Biochemist: This site mixes exposed leucines with acidic and basic side chains, so a binder must cover greasy surface without stranding charges away from water. The target is a HigA family addiction module antidote protein from Verrucomicrobiae, and the binder is an antibody Fv.

Target: MNLKTNPAAGLIHDELEARGIAASRAAEGMHIPRSRLSDIFGGRKGVSVDTALRIERYLGISASLLMRLQADFDLSKATREKGAELKRTIKPLTV

Starting design: VH: QVQLQESGPGLVAPSQSLSITCTVSGFSLTPSGINWVRQPPGKGLEWLGMIEGKGKTYYNSALKSRLSISKDNSKSQVFLKMNSLHTDDTARYYCARRKYKFLRYWGQGTTLTVSS VL: DIVLTQSPASLSASVGETVTITCRASGNIDLILAWYQQKQGKSPQLLVYYVYFLADGVPSRFSGSGSGTQYSLKINSLQPEDFGSYYCQHAYKTPYTFGGGTKLEIK

Co-folded model of the target and the binder:
Amino acid sequence: MNLKTNPAAGLIHDELEARGIAASRAAEGMHIPRSRLSDIFGGRKGVSVDTALRIERYLGISASLLMRLQADFDLSKATREKGAELKRTIKPLTV
Amino acid sequence: QVQLQESGPGLVAPSQSLSITCTVSGFSLTPSGINWVRQPPGKGLEWLGMIEGKGKTYYNSALKSRLSISKDNSKSQVFLKMNSLHTDDTARYYCARRKYKFLRYWGQGTTLTVSS
Amino acid sequence: DIVLTQSPASLSASVGETVTITCRASGNIDLILAWYQQKQGKSPQLLVYYVYFLADGVPSRFSGSGSGTQYSLKINSLQPEDFGSYYCQHAYKTPYTFGGGTKLEIK
């Protein structure tokens, strides 16, 4: 609930824009479908480990950074969607 | 070695204009984002604006009407211009190169004094 | 514009102590926050980026944390060289504002 948008997707988009690289050219250079980047930027897909490694090779953006940001987003989203149910059904372990 | 160096007039009268040059070396300016930051004596950092690799510029909202940032990729130089100077514009002016939107490499800064 | 409010504005501590500096954002910044250290008479230096990641050469006694609008920089076991000023900055959307700064003095 603290993360409204996917910061990993935002980082990739902003780096391409700042460097003046078209998304279609970046997809070609990373050997991924053009639709993969548009889905990531549109919020329809997250950044996978494989995609993060390709981005690191092509743009020099740390794959570890991308995966940490993606994980924070996934956790934020899941907490918003499932948090109340999990809290209700799973009790913390007592010593 | 990534290096940035600011140069400017040092002392300027109020109501005049400022031009500060950031000369870069150790990297290509063409794809690079360069930011400008100032620090009045004894005070904090103030972001002034930036120019991205394709030449798009962004400015501090409060100063936007007085600021202009441009670059010459062939000379490896970025320029900060500010009009209608006040004594409150007295500060150390820095240029910095971004990495992941944050300012990884900084120049030493150049001091501007605005005084009669 | 997103305003970053740092606290405390100044702080004195002894070598070996642990201190925490906070940065509150007036709006969402999606973890796009950095911390800078500035020693007297020197340029600022990037210390932490994207909340958690230490810049190259930064000792592990520094750590960042936070989410949403609340962020912190923690310095474990203060050393004499940690004296100086600390600034947070966001880069979520322009203008990329700085916090007001925290001056850390070593007793």
């Amino acid at each position: 609930m603290n993360l409204k948008t996917n910061p990993a997707a935002g980082l990739i988009h902003d780096e391409l824009e700042a460097r003046g690289i078209a998304a279609s050219r970046a997809a070609e250079g990373m050997h991924i479908p053009r639709s993969r980047l548009s889905d990531i930027f549109g919020g329809r897909k997250g950044v996978s480990v494989d995609t993060a490694l390709r981005i690191e090779r092509y743009l020099g953006i740390s794959a570890s950074l991308l995966m940490r940001l993606q994980a924070d987003f996934d956790l934020s989203k899941a907490t918003r969607e499932k948090g109340a149910e999990l809290k209700r059904t799973i009790k913390p372990l007592t010593v | 070695q990534v290096q940035l160096q600011e140069s400017g007039p040092g002392l300027v009268a109020p109501s005049q204009s400022l031009s500060i040059t950031c000369t870069v070396s150790g990297f290509s300016l063409t794809p690079s984002g360069i930011n400008w930051v100032r620090q009045p004596p004894g005070k904090g950092l103030e972001w002034l604006g930036m120019i991205e690799g394709k030449g798009k510029t962004y400015y501090n909202s409060a100063l936007k009407s007085r600021l202009s940032i441009s670059k010459d990729n062939s000379k490896s130089q970025v320029f900060l211009k500010m009009n209608s100077l006040h004594t409150d514009d007295t500060a150390r002016y820095y240029c910095a190169r971004r990495k992941y939107k944050f300012l990884r490499y900084w120049g030493q800064g150049t001091t501007l004094t605005v005084s009669s | 514009d997103i305003v970053l409010t740092q606290s405390p504005a100044s702080l004195s501590a002894s070598v070996g102590e642990t201190v925490t500096i906070t940065c509150r954002a007036s709006g969402n910044i999606d973890l796009i926050l950095a911390w800078y250290q500035q020693k007297q008479g020197k340029s600022p230096q990037l210390l932490v980026y994207y909340v958690y990641f230490l810049a190259d050469g930064v000792p592990s006694r520094f750590s960042g944390s936070g989410s949403g609008t609340q962020y912190s920089l923690k310095i474990n076991s203060l050393q004499p060289e940690d004296f100086g000023s600390y600034y947070c900055q966001h880069a979520y959307k322009t203008p990329y504002t700085f916090g007001g700064g925290t001056k850390l003095e070593i007793k």

Structural biologist: Every structure and effect we discuss rests on computed prediction, not measurement. Numbering runs sequentially along each chain, without an antibody scheme. Each mutant is compared with the template, meaning the best design so far.

Biochemist: Heavy Gly53, in CDR-H2, makes a backbone-to-backbone hydrogen bond with target Ala18. Does p.Gly53Ala weaken the interaction?

Structural biologist: No, the predicted interaction is essentially unaffected, and the template stays. The bond survives and alanine touches target Arg19, apparently adding little.

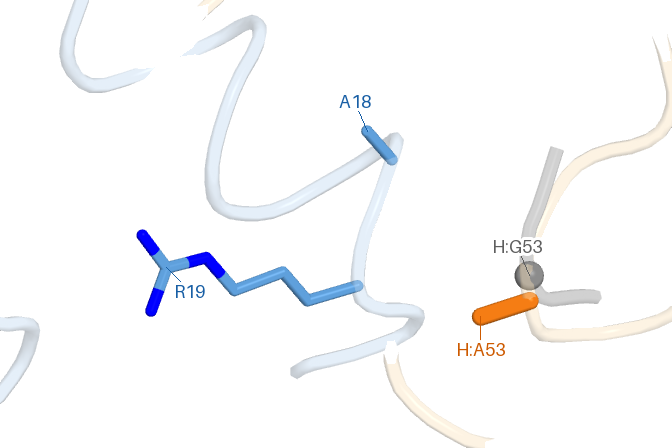
Heavy p.Gly53Ala beside target Ala18 and Arg19, with the old side chain gray, the new one orange and target residues blue. Dashes in these pictures mark polar contacts in a single prediction; some don't hold up in repeat predictions, and the text doesn't count them.

Biochemist: Light Phe53, in CDR-L2, rests against target Leu65 and Arg68. What's the effect of p.Phe53Leu?

Structural biologist: Negative, as predicted, so phenylalanine stays. The mutant cannot be placed reliably, leaving its contacts unknown. Perhaps leucine cannot span the surface that the flat ring covers.

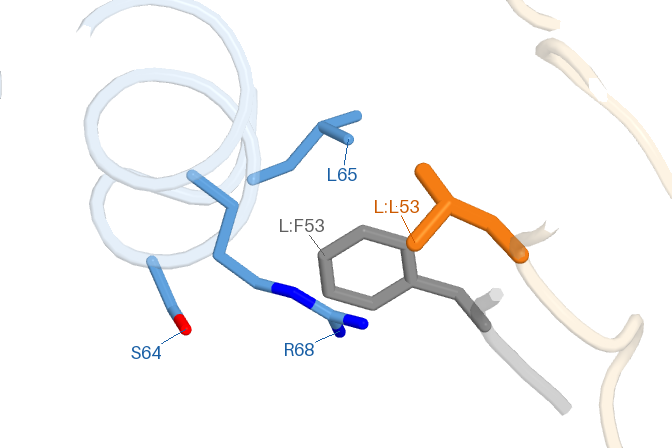
Light p.Phe53Leu with target Ser64, Leu65 and Arg68.

Biochemist: Light Leu31, in CDR-L1, touches target Leu3 and Asp72, while light Tyr50, in CDR-L2, covers target Leu11, Leu65 and Leu69. Is the binder improved by light p.Leu31Phe and p.Tyr50Asn, with heavy p.Gly53Glu beside target Ala18?

Structural biologist: It appears not; predicted binding worsens greatly, and none is kept. No dependable pose emerges. Small, polar asparagine may cover those leucines poorly, but any of the three mutations could contribute.

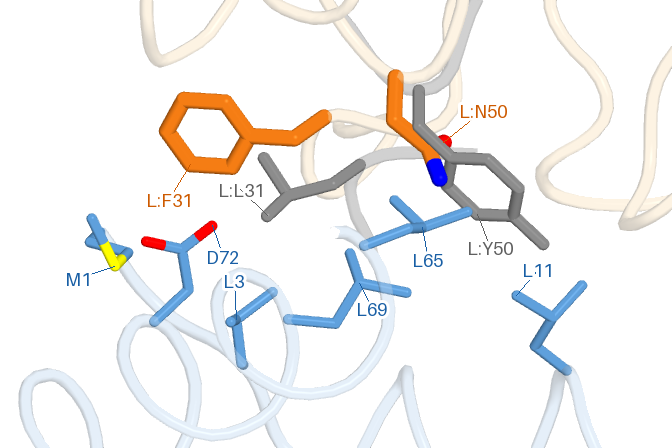
Light p.Tyr50Asn and p.Leu31Phe with target Leu3, Leu11, Leu65, Leu69 and Asp72.

Biochemist: Heavy Lys101, in CDR-H3, lies against target Asp14 and forms a salt bridge with it. With p.Lys101Gly, would the binder hold on more firmly?

Structural biologist: No, far less firmly in the prediction, so lysine stays. The binding geometry becomes uncertain. Glycine removes both the charge and the packing surface, and may also loosen the loop.

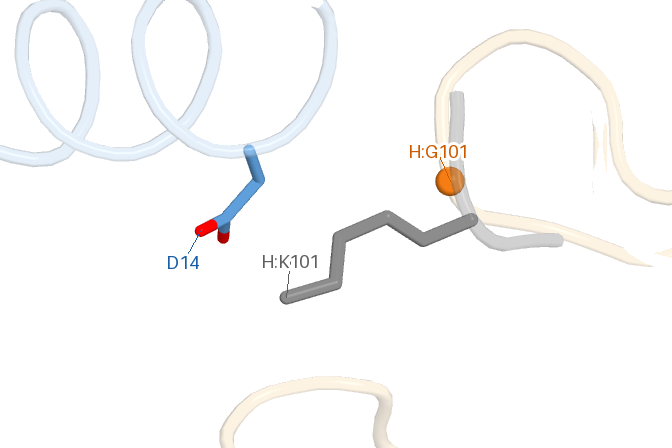
Heavy p.Lys101Gly laid onto the template's pose, beside target Asp14.

Biochemist: Light Ile32 has no consistent target contact, and light Tyr52 leans on target Arg68. Describe the consequence of p.Ile32Lys with p.Tyr52Arg.

Structural biologist: Improvement, and a large predicted one; this becomes the template. Light Lys32 forms a salt bridge with target Asp14, and light Arg52 with target Asp72, despite lying near positive target Arg68. Light Leu31, Tyr49 and Phe53 gain contacts with target Pro7, Leu65 and Leu69 respectively, while heavy Gly53 and light Asp30 lose hydrogen bonds to the target backbone. Pairing with the acids probably helps, though neither mutation is isolated.

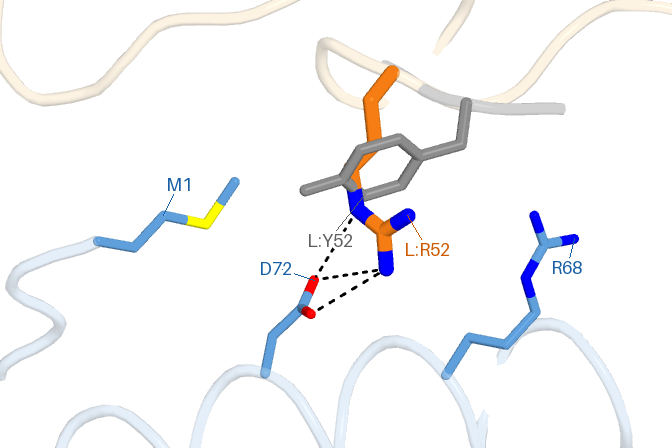
Light p.Tyr52Arg with target Met1, Arg68 and Asp72.

Biochemist: Heavy Glu52 touches target Ala18. Tell me whether affinity improves with heavy p.Glu52Ile plus light p.Lys32Asn and p.Arg52Ser, which replace those partners of target Asp14 and Asp72.

Structural biologist: No, predicted affinity is steady, and the template stands. Both salt bridges disappear, but heavy Ile52 contacts target Glu17 and Ala18. Target Glu17 also gains a salt bridge from heavy Lys56 and a hydrogen bond from heavy Tyr58. Gains on the heavy chain plausibly offset losses on the light.

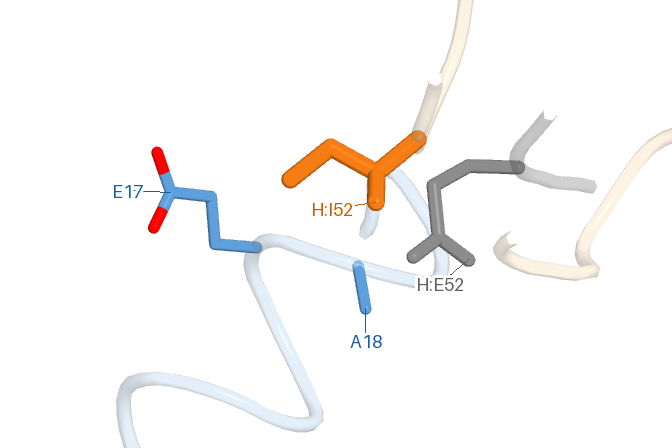
Heavy p.Glu52Ile with target Glu17 and Ala18.

Biochemist: Heavy Arg98, in CDR-H3, forms a salt bridge with target Glu15. Does p.Arg98Thr weaken the interaction?

Structural biologist: Yes, it weakens the modelled interaction, so arginine stays. Threonine finds no lasting contact, and heavy Glu52 loses touch with target Ala18. A short, neutral side chain presumably cannot replace arginine's reach and charge.

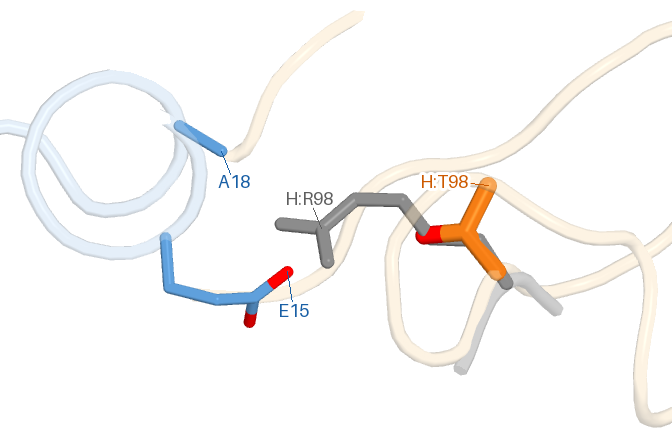
Heavy p.Arg98Thr with target Glu15 and Ala18.

Biochemist: Now heavy Gly53 only grazes target Ala18, light Leu31 touches target Leu3 and Pro7, and light Tyr50 touches target Leu11. What's the effect of heavy p.Gly53Val with light p.Leu31Tyr and p.Tyr50Phe?

Structural biologist: Positive, by prediction, and all three enter the template. Light Tyr31 spreads across target Met1, Leu3, Pro7, Leu69 and Asp72, hydrogen bonding to the last. Light Phe50 contacts target Leu11 and Leu69, and heavy Val53 meets target Arg19. Light Ser67, in the framework, also bonds to the backbone of target Asn2. A hydroxyl may suit the acid while a bare ring suits the leucines, but the credit belongs to the set.

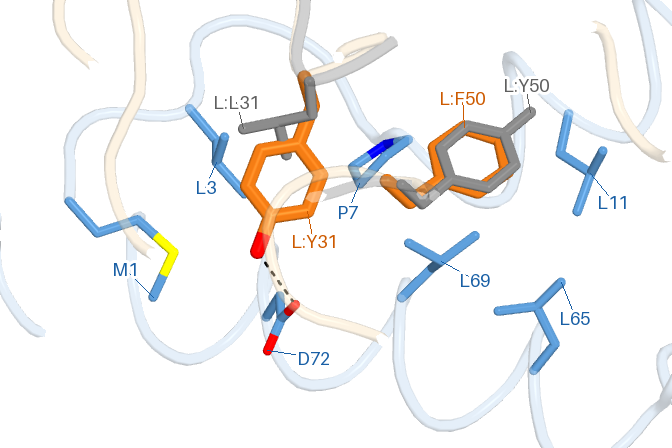
Light p.Leu31Tyr and p.Tyr50Phe with target Met1, Leu3, Pro7, Leu11, Leu69 and Asp72.

Biochemist: Heavy Tyr100, in CDR-H3, lies against target Leu11, Ile61 and Leu65 and hydrogen bonds to the backbone of target Ser62. Is the binder improved by p.Tyr100Glu?

Structural biologist: It appears so; predicted binding strengthens, and this is the new template. Glutamate retains a backbone bond to target Ser62 and contact with Leu65, giving up the other packing. Heavy Lys99 now bonds to the backbone of target Gly60, heavy Lys101 reaches target Leu11, and light Phe50 reaches target Leu65. Removing the bulky ring may let these neighbours settle closer.

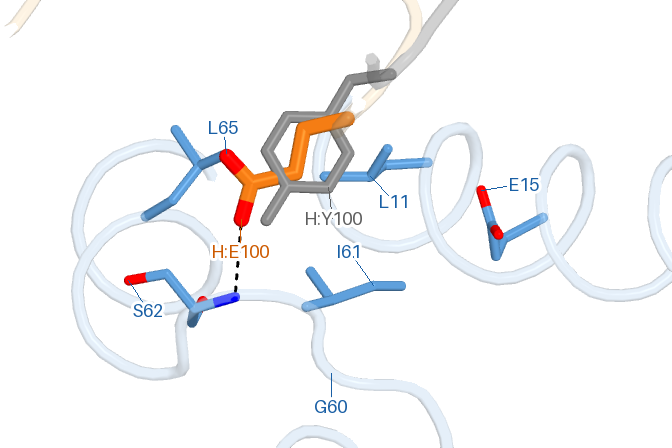
Heavy p.Tyr100Glu with target Leu11, Gly60, Ile61, Ser62 and Leu65.

Biochemist: So heavy Lys99 holds target Gly60, and heavy Lys101 engages target Leu11 and Asp14. With p.Lys99Tyr and p.Lys101Ala, would the grip be firmer?

Structural biologist: No, it is predicted to be less firm, so both lysines stay. Heavy Tyr99 preserves the backbone bond, but heavy Ala101 merely brushes target Leu11. The salt bridges from heavy positions 101 and 98 are both lost, which is the likely cost.

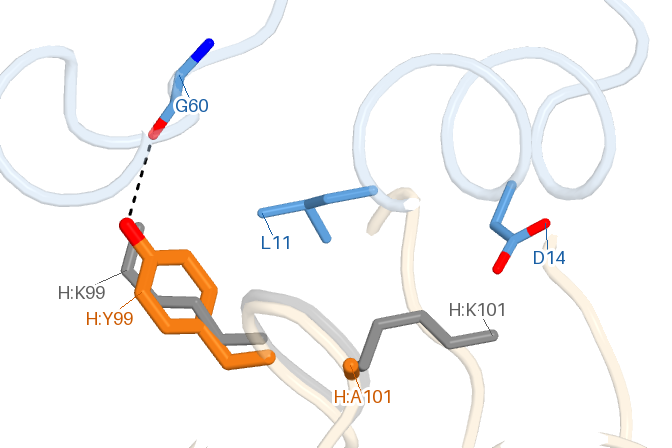
Heavy p.Lys101Ala and p.Lys99Tyr with target Leu11, Asp14 and Gly60.

Biochemist: Light Asp30, in CDR-L1, hydrogen bonds to target Thr5. Give me the binding consequence of p.Asp30Glu.

Structural biologist: None to speak of in the prediction, so the template is unchanged. The longer acid hardly contacts target Thr5, and heavy Lys99 loses its backbone bond, while light Tyr31 gains packing against target Asp72. These small shifts may balance out.

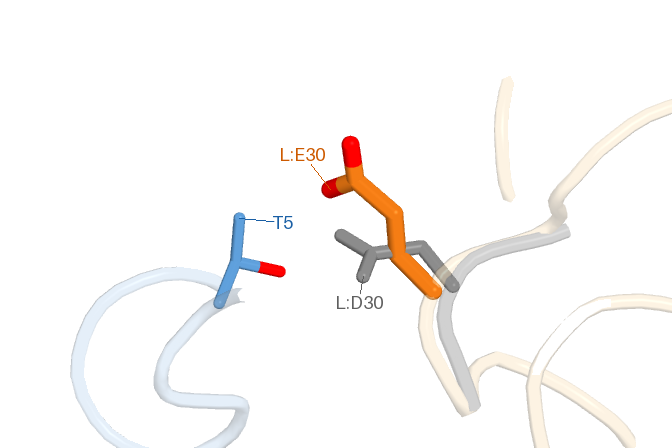
Light p.Asp30Glu beside target Thr5.

Biochemist: Light Tyr31 covers target Met1, Leu3, Pro7 and Leu69 and bonds to Asp72; light Phe50 covers target Leu11, Leu65 and Leu69. Does affinity improve with the reversions p.Tyr31Leu and p.Phe50Tyr?

Structural biologist: No, predicted affinity drops sharply, and neither is kept. Light Leu31 reaches only target Met1 and Leu3, and light Tyr50 loses target Leu11. Heavy Val53 is still present, which suggests that this light pair matters in its own right, though their shares remain unknown.

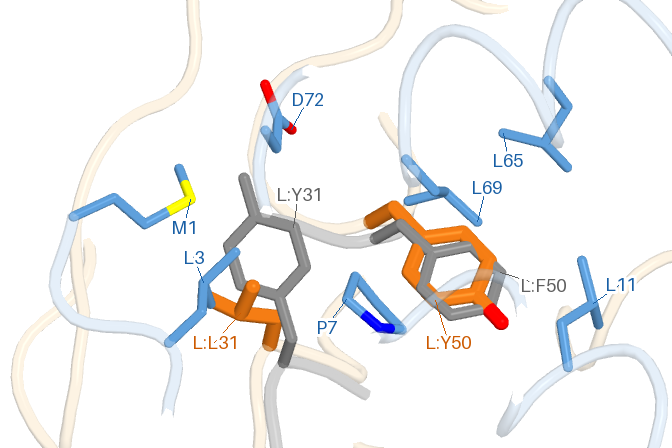
Light p.Tyr31Leu and p.Phe50Tyr with target Met1, Leu3, Leu11, Leu65, Leu69 and Asp72.

Biochemist: Take the same two rings on that hydrophobic surface, plus heavy Lys99 at target Gly60. Do light p.Tyr31Gly and p.Phe50Ile with heavy p.Lys99Arg weaken the interaction?

Structural biologist: Yes, the computed interaction weakens greatly, so the template holds. The binder shifts position: light Gly31 has no stable contact, and light Ile50 only skims the leucines. Heavy Arg99 lies against like-charged target Arg19, and heavy Arg98 loses its salt bridge. Lost aromatic coverage and repulsion could both contribute.

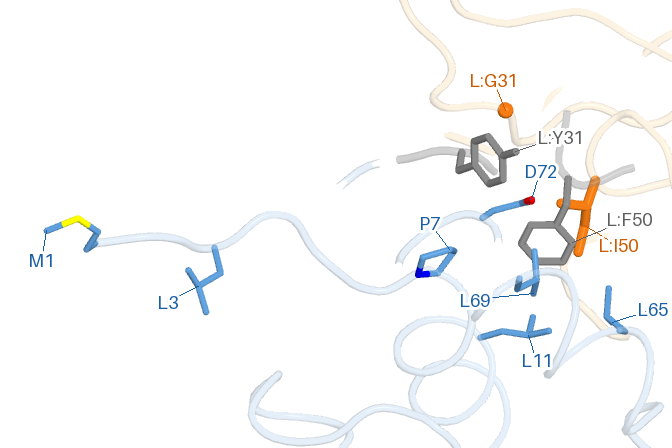
Light p.Tyr31Gly and p.Phe50Ile with target Leu3, Pro7, Leu11, Leu65 and Leu69.

Biochemist: Heavy Glu52 touches target Ala18, while heavy Lys101 and light Lys32 both pair with target Asp14. What's the effect of heavy p.Glu52Gly and p.Lys101Gly with light p.Lys32Thr?

Structural biologist: Negative, strongly so in the prediction, and the mutant is dropped. Its pose is too uncertain for reading contacts. Removing both partners of target Asp14 is a plausible cause, consistent with the earlier glycine at heavy 101.

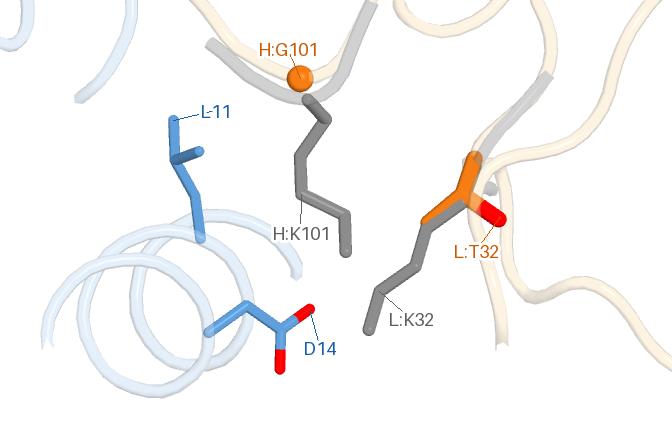
Heavy p.Lys101Gly and light p.Lys32Thr laid onto the template's pose, with target Leu11 and Asp14.

Biochemist: Heavy Lys54 bonds to the backbone of target Gly20, near target Arg25. Light Arg52 pairs with target Asp72, and light Phe53 covers target Leu65, Arg68 and Leu69. Is the binder improved by heavy p.Lys54Val with light p.Arg52Glu and p.Phe53Trp?

Structural biologist: It appears not; modelled binding worsens, and none carries forward. Heavy Val54 touches target Arg19 instead. Light Glu52 touches target Met1 but puts negative charge near Asp72. Light Trp53 contacts target Arg68 and bonds to Asp72, yet leaves the leucines. Repulsion and poorer leucine coverage may outweigh the new bond.

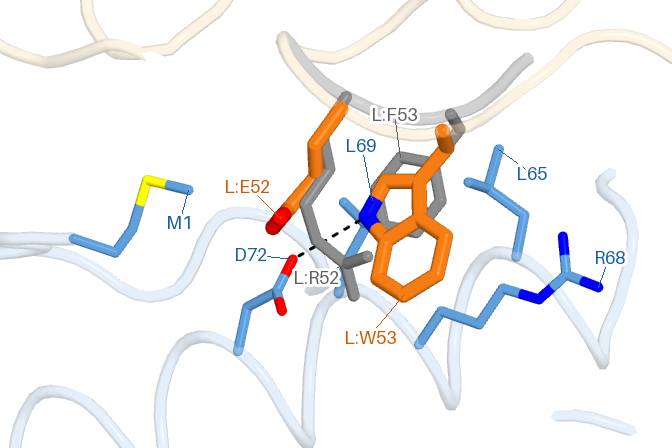
Light p.Phe53Trp and p.Arg52Glu with target Met1, Leu65, Arg68, Leu69 and Asp72.

Biochemist: Starting from that same salt bridge and ring packing, would light p.Arg52Ile with p.Phe53Leu hold the target more firmly?

Structural biologist: No, less firmly, as modelled, so the template remains. Light Ile52 touches target Met1 but cannot pair with Asp72, and light Leu53 makes only glancing contact with target Leu65, Arg68 and Leu69. Leucine also fares worse there alone, so the missing ring probably explains part of this.

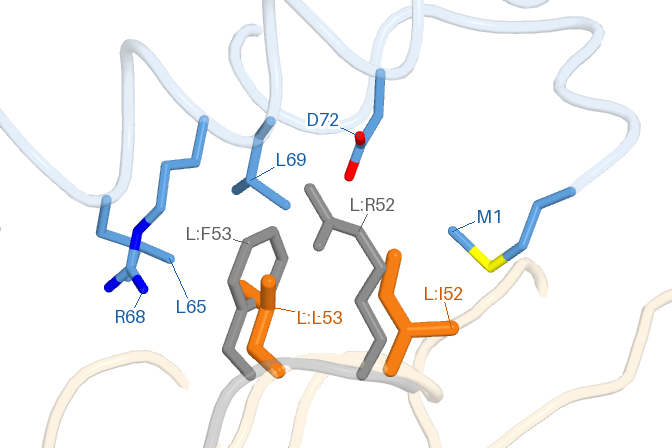
Light p.Phe53Leu and p.Arg52Ile with target Met1, Leu65, Arg68, Leu69 and Asp72.

Biochemist: Heavy Glu100 contacts target Ser62 and Leu65, heavy Lys101 target Leu11 and Asp14, and light Phe50 the leucine cluster. Tell me whether heavy p.Glu100Tyr and p.Lys101Arg with light p.Phe50Tyr improve affinity.

Structural biologist: No, predicted affinity drops, and we keep the template. Heavy Tyr100 packs more widely but lacks the bond to target Ser62. Heavy Arg101 keeps the salt bridge but loses target Leu11, and light Tyr50 retains only target Leu69. The larger side chains may crowd one another.

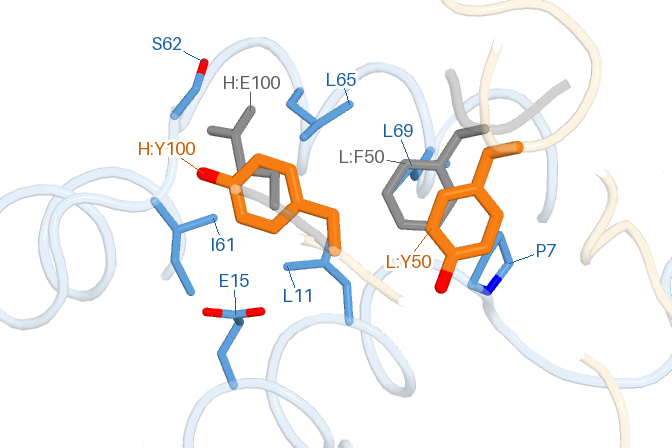
Heavy p.Glu100Tyr and light p.Phe50Tyr with target Leu11, Glu15, Ile61, Ser62, Leu65 and Leu69.

Biochemist: Heavy Arg98 pairs with target Glu15, and light Tyr31 covers the target's N-terminal region while bonding to its Asp72. Describe heavy p.Arg98Leu with light p.Tyr31Trp.

Structural biologist: Decline, in predicted binding, so neither is adopted. Heavy Leu98 makes no persistent contact. Light Trp31 covers much the same surface as tyrosine, without the hydrogen bond. The lost salt bridge probably matters, as with threonine at heavy 98, so tryptophan's own effect is unclear.

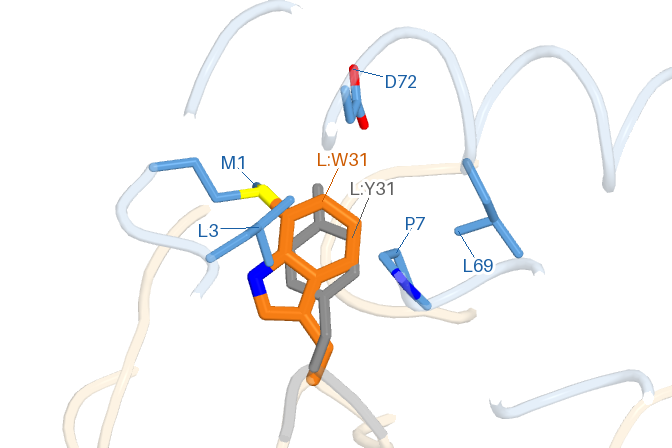
Light p.Tyr31Trp with target Met1, Leu3, Pro7, Leu69 and Asp72.

Biochemist: Which design comes out best overall?

Structural biologist: The one carrying heavy p.Gly53Val and p.Tyr100Glu with light p.Leu31Tyr, p.Ile32Lys, p.Tyr50Phe and p.Tyr52Arg. It is predicted to bind far better than the starting design, with a confidently modelled interface.

Final design: VH: QVQLQESGPGLVAPSQSLSITCTVSGFSLTPSGINWVRQPPGKGLEWLGMIEVKGKTYYNSALKSRLSISKDNSKSQVFLKMNSLHTDDTARYYCARRKEKFLRYWGQGTTLTVSS VL: DIVLTQSPASLSASVGETVTITCRASGNIDYKLAWYQQKQGKSPQLLVYFVRFLADGVPSRFSGSGSGTQYSLKINSLQPEDFGSYYCQHAYKTPYTFGGGTKLEIK

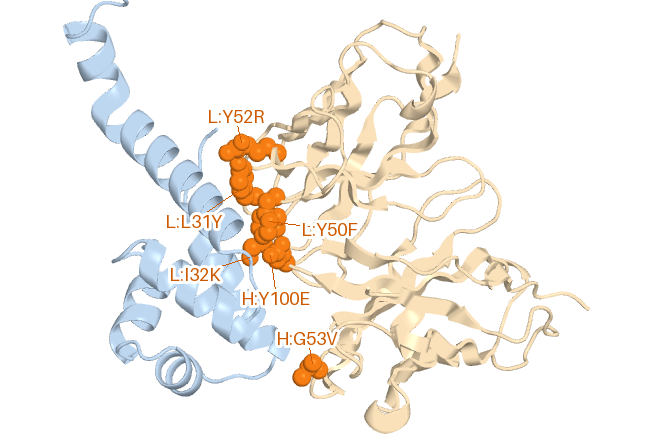
The whole final complex, with the target pale blue, the binder pale orange and side chains that differ from the start as orange spheres.

Biochemist: What does this target want from a binder, then?

Structural biologist: The predictions favor aromatic rings over its hydrophobic surface: phenylalanines at light 50 and 53 on the leucine cluster, and tyrosine at light 31, covering the N-terminal region while bonding to target Asp72. Around these they favor long, positive side chains facing the acids: heavy Lys101 and light Lys32 at target Asp14, heavy Arg98 at target Glu15, and light Arg52 at target Asp72. At heavy 100 they prefer glutamate, bonded to the target backbone, over tyrosine.

Single mutations support heavy 98, 100 and 101 and light 53; the other preferences come from combinations. Light 30 and heavy 53 tolerate the conservative changes tried, and the light chain's salt bridges may be exchangeable for contacts around target Glu17. The predictions argue against shortening heavy Arg98 or Lys101 to neutral residues, replacing the light chain's interface rings at 31, 50 and 53 with smaller side chains, and, more tentatively, putting an acid beside target Asp72.